Student: The site on this acyl carrier protein mixes nonpolar helical surface with acidic side chains. How can a nanobody cover the greasy parts without stranding the carboxylates?

Tutor: Burying nonpolar surface is generally favorable, but a carboxylate that loses its water needs new polar partners. The structures and outcomes we discuss all come from computer prediction, with no laboratory measurement behind them.

Student: The target sequence is: MNQTQQPSPSRTDGTDGPAGGHPAGGRPTAGAVTGWVLAFLAELLDVSPDEIDPATPLDELGVDSATVLVMCAGLAAEFGIPVRPRDVLDHFTADAVGEHLSAPLPAGV

The starting nanobody is: QVQLVESGGGLVQPGGSLRLSCAASGRGFMGYSINWVRQPPGKGLEWVSGIGGVLDRTVYADSVEGRFTIIRDNDKKMVYLQMTSLKTEDTAVYYCAKDRRFGNRNPEELWSEGQGTQVTVSS

Predicted starting complex, target first:
Amino acid sequence: MNQTQQPSPSRTDGTDGPAGGHPAGGRPTAGAVTGWVLAFLAELLDVSPDEIDPATPLDELGVDSATVLVMCAGLAAEFGIPVRPRDVLDHFTADAVGEHLSAPLPAGV
Amino acid sequence: QVQLVESGGGLVQPGGSLRLSCAASGRGFMGYSINWVRQPPGKGLEWVSGIGGVLDRTVYADSVEGRFTIIRDNDKKMVYLQMTSLKTEDTAVYYCAKDRRFGNRNPEELWSEGQGTQVTVSS
């Protein structure tokens, strides 16, 4: 069995949000989420994150439905939030994912 | 800014094993690929292995493939180099270095501020 790597969405090492009481206020910043998505894409494409335009649609960067599932799992693990495929598919750029996942959750969630 | 510190070097006999550690501090560790680079006595820097931050893709120099394993633990901000079947040619100061790209294998372009950790393979 390989080393079990527990996802650690800890925000204590990095960006502490102003929301108080919870790790990083319970929400990541848009910049942190966009940065993660760019790092993910950079590794997938073997380029620097600085070479990726965060406004480019993800399918133009080779993201398919299987890749979306990997992204959702990674985002959820990194930021400690639930991430559904629609959270990526309906916001299909690094910037849009960043804006979407950093926004307050809608009522009833 | 990420800062990296190497440890775990030592003296080992040929055929032996050793695990090096690279401890990261600061922000943004996941956004960097981490590489091991070594400097044998009297020689220039030589790229050894690299690992990506998000997908954990790994790559090895031909001279170490099959003998060395690079491992990353983002929760602990650690990268390790598990070395087995060590040879006298593996004697070097080992550095961990960061880069924004996974595929950069040029040791002179990889950023390292650590003092390195000495590995000596001798009978």

Numbering is sequential along each chain, with no antibody scheme. What do the binder mutations G53I, V54I and R100K do?

Tutor: They are predicted to destabilize the complex. Two add bulk to CDR2, the second binding loop, and one exchanges positive side chains in CDR3. Neither this candidate nor the start has a reliable placement on the target, so contacts cannot explain it.

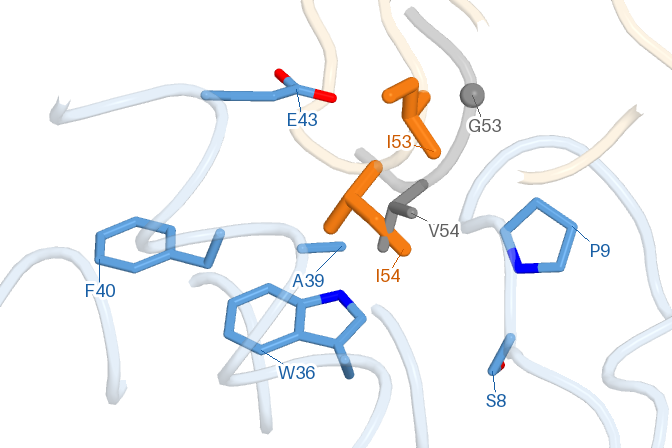
V54I and G53I near target W36, A39, F40 and E43, with the old binder laid onto the new pose, old side chains gray, new ones orange and target residues blue. Dashes in these pictures mark polar contacts in a single prediction; a bond that most other predictions lack is treated as absent in the text.

Student: What about G52E, V54I and R57S?

Tutor: The predicted complex is less stable than with the start. CDR2 gains an acid and loses a positive charge, which might suit an acidic target poorly, but there is no dependable pose to check.

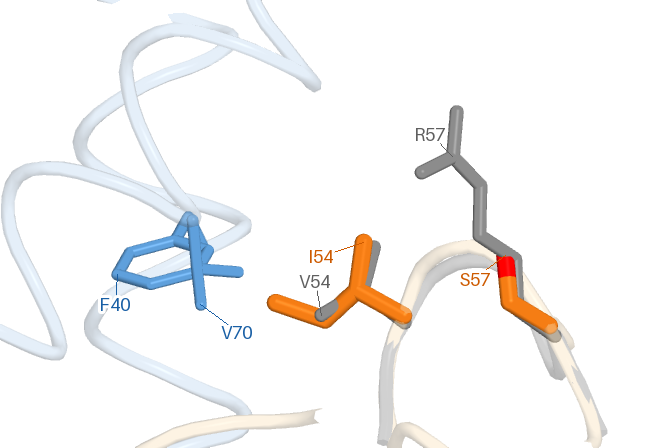
V54I and R57S with target F40 and V70, the old binder overlaid on the new pose.

Student: And M30D, R57K and W111D?

Tutor: This set is also predicted to destabilize the complex, so the start remains the running best. Acids replace hydrophobic residues in CDR1 and CDR3, while position 57 stays positive. The placement is still uncertain, leaving the cause open.

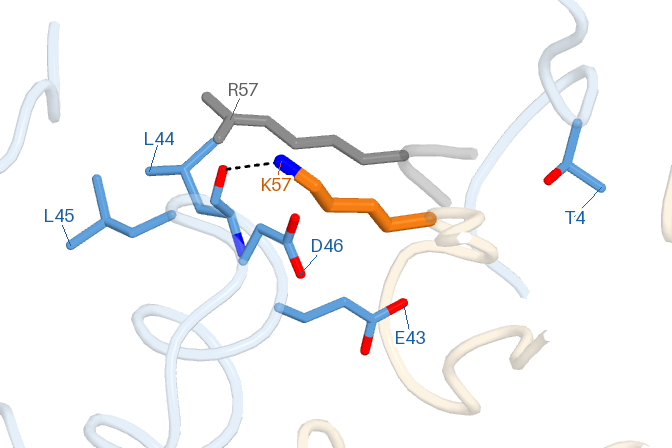
R57K with target E43, L44, L45 and D46.

Student: What does W111D do alone?

Tutor: It is predicted to stabilize the complex and is carried forward. The nanobody now has a credible pose, although its D111, near the end of CDR3, makes no consistent target contact. Replacing the large ring may act indirectly, perhaps by changing how that loop sits.

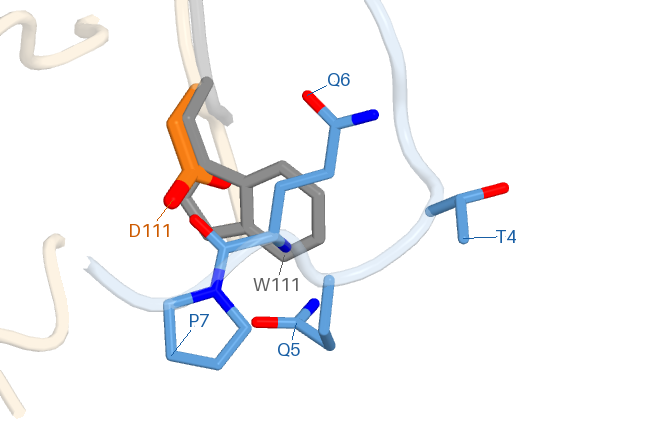
W111D with target T4, Q5, Q6 and P7, the old binder overlaid on the new pose.

Student: Suppose we add G31F.

Tutor: A large destabilization is predicted. Binder G31, in CDR1, only grazes target A39 and P49, and with phenylalanine there the pose becomes unreliable. The ring may be hard to accommodate with the surrounding binder residues as they stand.

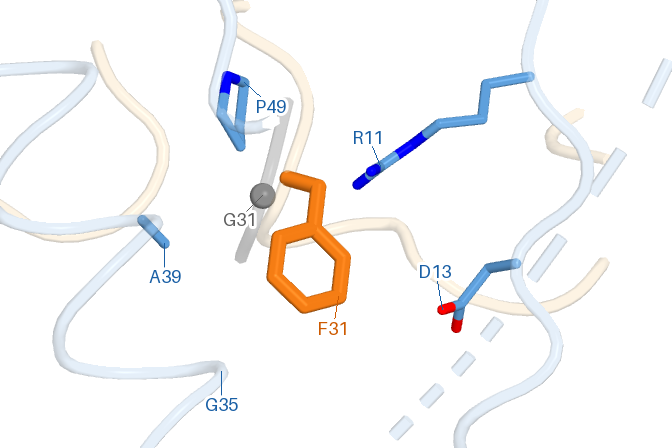
G31F with target G35, A39 and P49.

Student: How do V54I, D56G and R57K fare?

Tutor: Predicted stability is essentially unchanged, and they are not kept. Isoleucine covers target W36, A39 and F40 as valine does, and all three positions retain backbone hydrogen bonds to target E43, which may explain the tolerance. Lysine rests against E43 in place of arginine's bond to that residue's backbone. The pose shifts, and binder M30 leaves target W36.

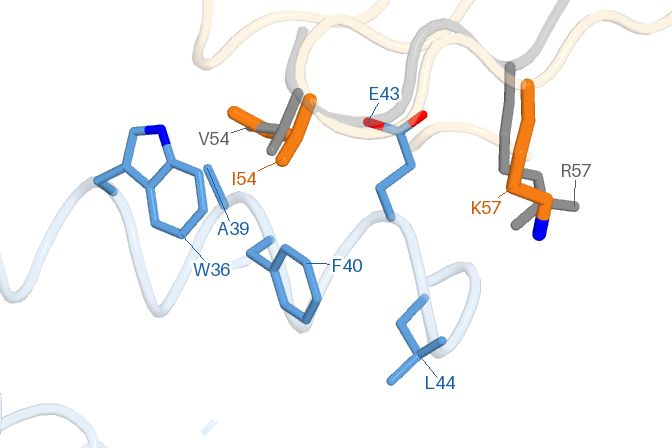
V54I and R57K with target W36, A39, F40 and E43.

Student: What happens with V54Y, L55S and R100K?

Tutor: They are predicted to destabilize the complex greatly, leaving no clear pose. In the running best, binder V54 and L55 together cover target W36, A39, F40 and L44, while binder R100 touches target P49 and forms a salt bridge with target D50. Tyrosine could crowd the patch, serine gives up nonpolar surface, and lysine could alter the bridge, but their effects cannot be separated.

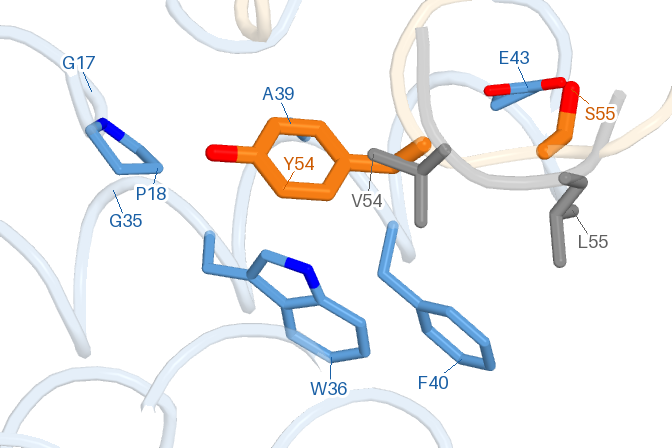
V54Y and L55S overlaid on the earlier pose, with target W36, A39, F40 and E43.

Student: And R57F by itself?

Tutor: Predicted stability falls sharply, and the placement becomes doubtful. Binder R57 hydrogen bonds to target E43 through both its backbone and its side chain. Since lysine is tolerated in an earlier combination, the position seems to suit a flexible, positive residue better than a rigid, neutral ring.

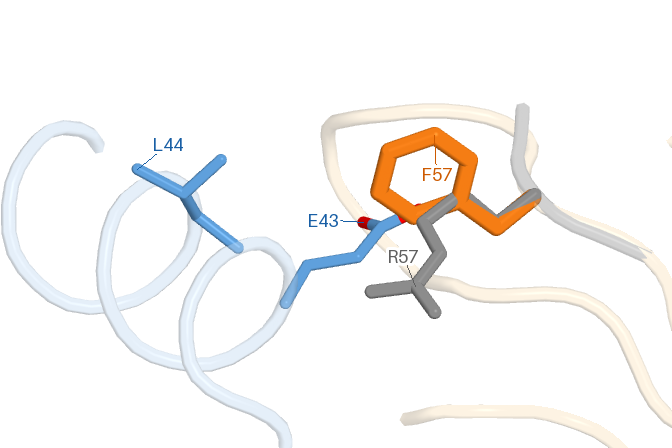
R57F overlaid on the earlier pose, with target E43 and L44.

Student: What about M30T, L55I and R100K?

Tutor: This candidate is predicted to be strongly destabilizing, with no settled pose. It shortens binder M30, which lies against target W36, rebranches binder L55 beside target F40 and L44, and changes the partner of target D50. R100K recurs in unfavorable sets but never appears alone, so its share is unknown.

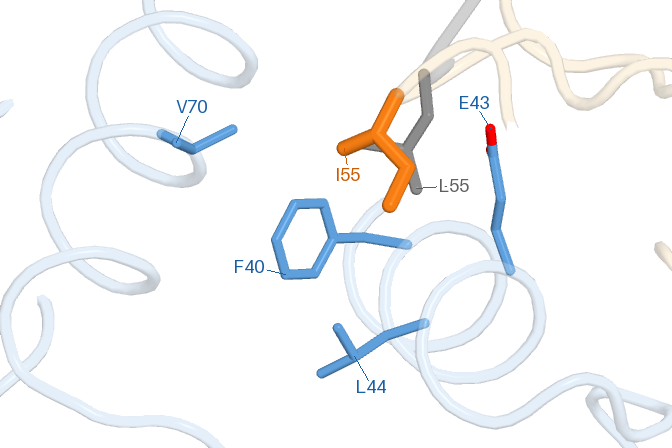
L55I with target F40, E43, L44 and V70.

Student: What comes of G31F, G53H and E109D?

Tutor: Together they are predicted to stabilize the complex greatly, giving a new running best. Binder F31 lies against target G35 and P49. Binder H53 keeps glycine's backbone bond to target E43 and adds packing against A39 and E43, while position 109 has no lasting contact before or after. As the pose shifts, binder G28 bonds to target D16 and binder M30 reaches target G35. However, binder L55 leaves target L44, and binder D75 approaches the like charge of target E78. G31F alone is unfavorable, so its effect evidently depends on its companions.

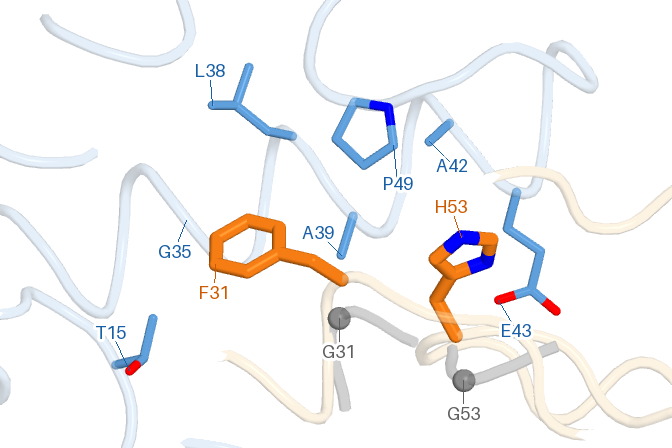
G31F and G53H with target G35, A39, E43 and P49.

Student: What if that phenylalanine then changes, with F31Q?

Tutor: The complex is predicted to become more stable, and Q31 is carried forward. Glutamine keeps the contact with target P49 and hydrogen bonds to the backbone of target G35, where the ring only packs. That polar partnership plausibly explains the gain, even though binder M30 loses its contact with G35.

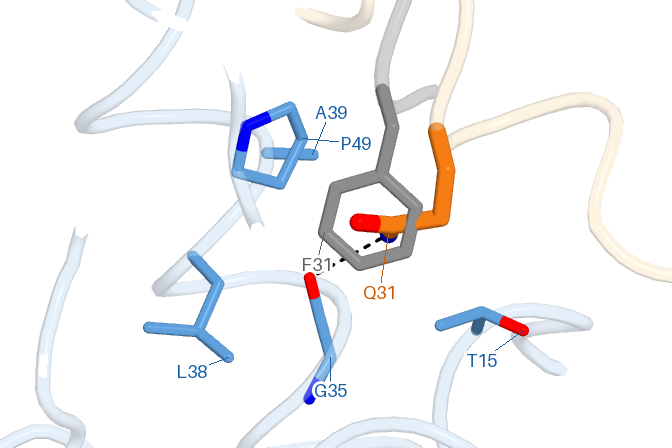
F31Q with target G35, L38, A39 and P49.

Student: How about M30W, L55K and R100M?

Tutor: The prediction is a much less stable complex with no trustworthy pose. The mutations put a bulky ring beside target W36, bring a charge to target F40, and remove the positive partner of target D50. Any of these could contribute.

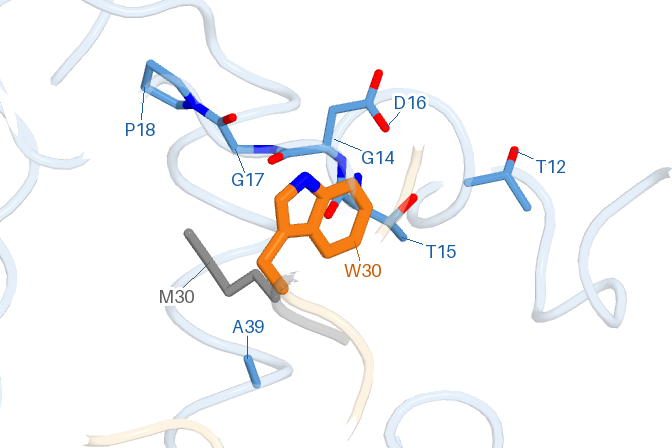
M30W overlaid on the earlier pose, with target T15, D16, G17 and A39.

Student: And M30L, V54I and R100N?

Tutor: These too are predicted to destabilize the complex severely. Binder L30 lacks methionine's contact with target W36, and binder N100 lacks arginine's contacts with target S48 and D50, although binder I54 holds the hydrophobic patch. In the shifted pose, binder Q31 loses its hydrogen bond and binder H53 its packing. New contacts, including a salt bridge from binder R105 to target D46, apparently do not compensate.

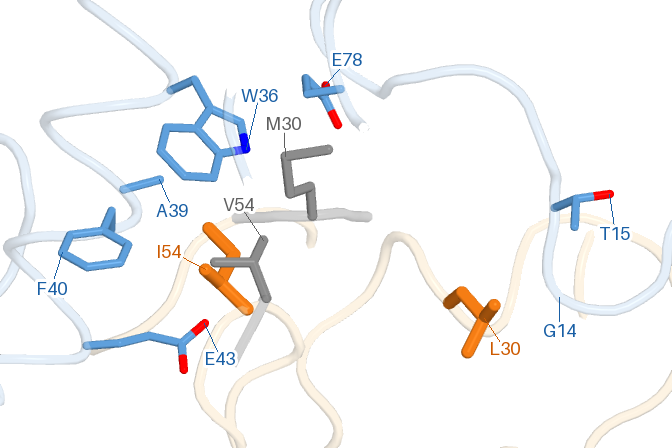
V54I and M30L with target W36, A39, F40 and E43.

Student: What does G52N do?

Tutor: It brings a large predicted loss of stability, and the pose is no longer clear. Binder G52 only brushes target E43, so direct contact explains little. Glycine may provide the room or backbone shape that CDR2 needs around that glutamate.

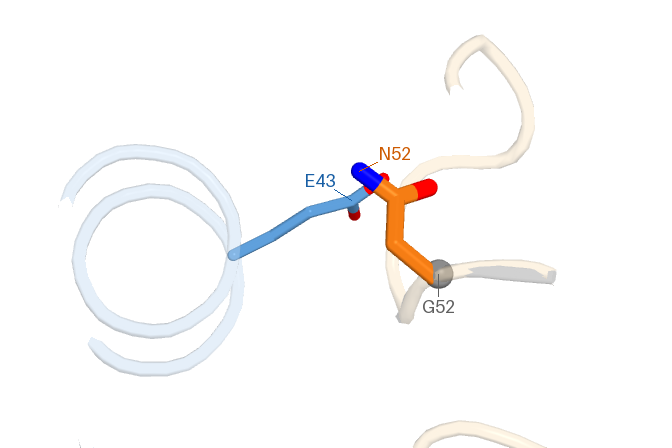
G52N overlaid on the earlier pose, with target E43.

Student: And N106R?

Tutor: It is predicted to leave stability about the same and is not kept. The pose shifts, but neither residue at this CDR3 position engages the target consistently. Extra positive charge without a partner seems to offer little.

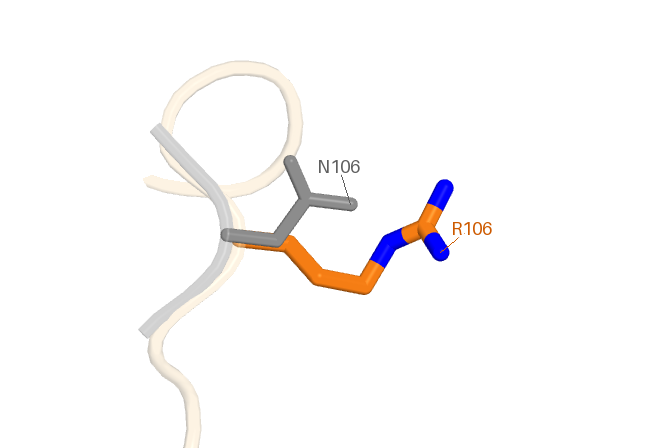
N106R, with no target residue close enough to be drawn.

Student: What about M30D, L55I and G103R?

Tutor: Destabilization is predicted. Binder R103 makes a salt bridge with target D46, bonds to its backbone and packs against D46 and V47, where glycine offers just a backbone bond. Binder I55 keeps leucine's contacts. But binder D30 loses target W36, and the shifted pose costs binder Q31 its hydrogen bond and binder H53 its packing. Those losses may outweigh the gains.

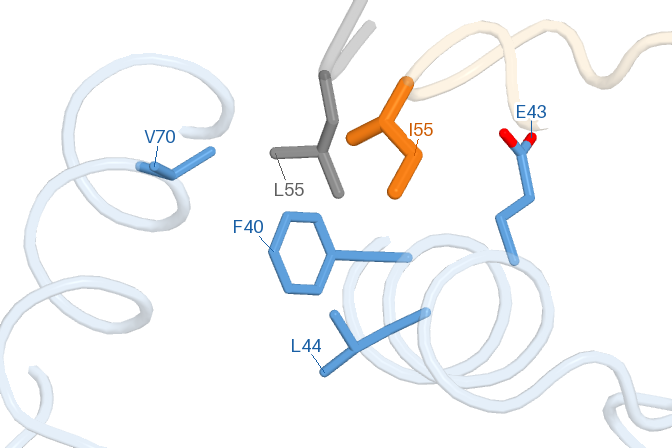
L55I with target F40, E43, L44 and V70.

Student: How do M30V, Q31V and H53R fare?

Tutor: They are predicted to destabilize the complex heavily, and no reliable pose remains. Valine has less reach toward target W36 than methionine and cannot make glutamine's side-chain bond to target G35. Arginine may fit poorly where histidine meets target A39 and E43. No single mutation can be blamed.

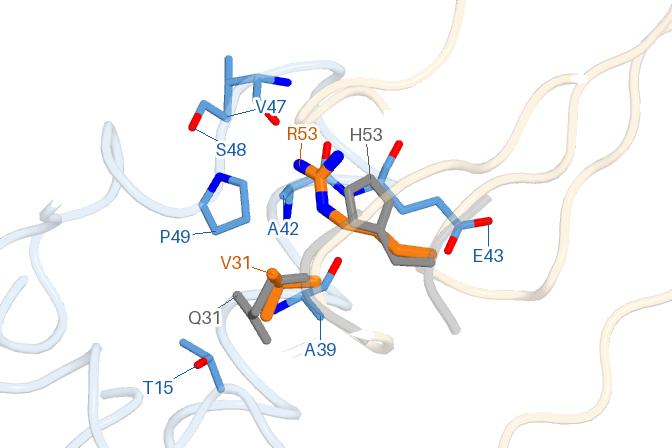
H53R and Q31V overlaid on the earlier pose, with target A39, A42, E43 and P49.

Student: What happens with R101S?

Tutor: The modelled complex is far less stable, and its pose is uncertain. Binder R101 forms a salt bridge with target D46 and lies against target V47. Serine has neither the charge nor the length for that role, which probably accounts for the loss.

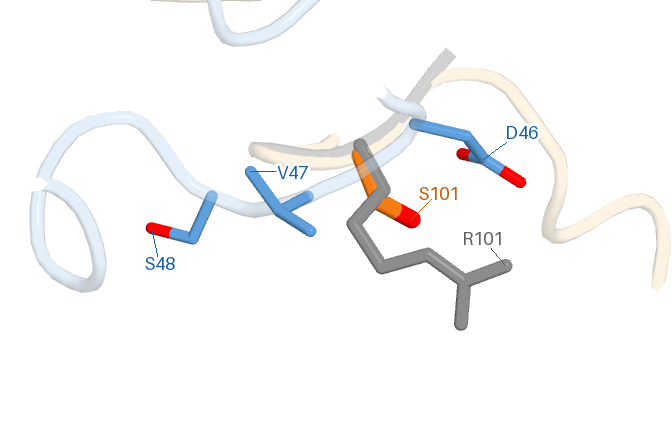
R101S overlaid on the earlier pose, with target D46, V47 and S48.

Student: And R100H?

Tutor: It is predicted to destabilize the complex greatly, again without a dependable placement. Binder R100 rests on target S48 and pairs with target D50. Histidine is shorter and mostly uncharged at neutral pH, so it probably cannot sustain that salt bridge.

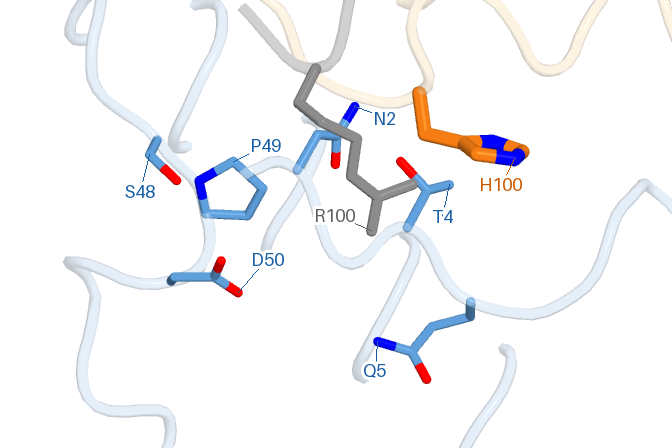
R100H with target S48, P49 and D50.

Student: Which design is best overall?

Tutor: The one carrying G31Q, G53H, E109D and W111D. Its complex is predicted to be far more stable than the starting one, though confidence in the interface is only moderate. Its sequence is: QVQLVESGGGLVQPGGSLRLSCAASGRGFMQYSINWVRQPPGKGLEWVSGIGHVLDRTVYADSVEGRFTIIRDNDKKMVYLQMTSLKTEDTAVYYCAKDRRFGNRNPEDLDSEGQGTQVTVSS

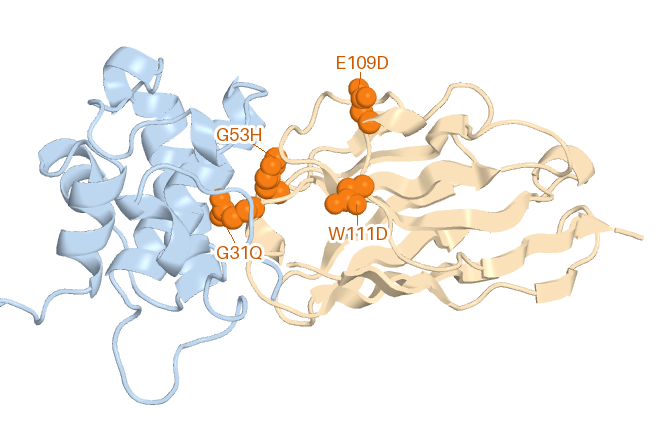
The whole final complex, with the target pale blue, the binder pale orange and side chains that differ from the start as orange spheres.

Student: So what does this target want from a binder?

Tutor: The predictions favor moderately sized nonpolar side chains at binder positions 30, 54 and 55, here methionine, valine and leucine, over target W36, A39 and F40. Beside them, the backbone of binder H53, V54, L55 and R57 hydrogen bonds to target E43, with histidine adding packing. At binder position 31, glutamine is favored over phenylalanine, apparently because it bonds to target G35 while still touching P49.

They also favor arginines that meet particular acids: binder R100 with target D50, and binder R101 with target D46. Binder R27 pairs with target D16, though no candidate tests it. The clearest things to avoid are replacing binder R100 or R101 with shorter, neutral residues, enlarging binder G52, and putting an aromatic ring at position 57. Added positive charge brings no predicted benefit when it lacks a partner, or when it comes with lost contacts along the target's helix.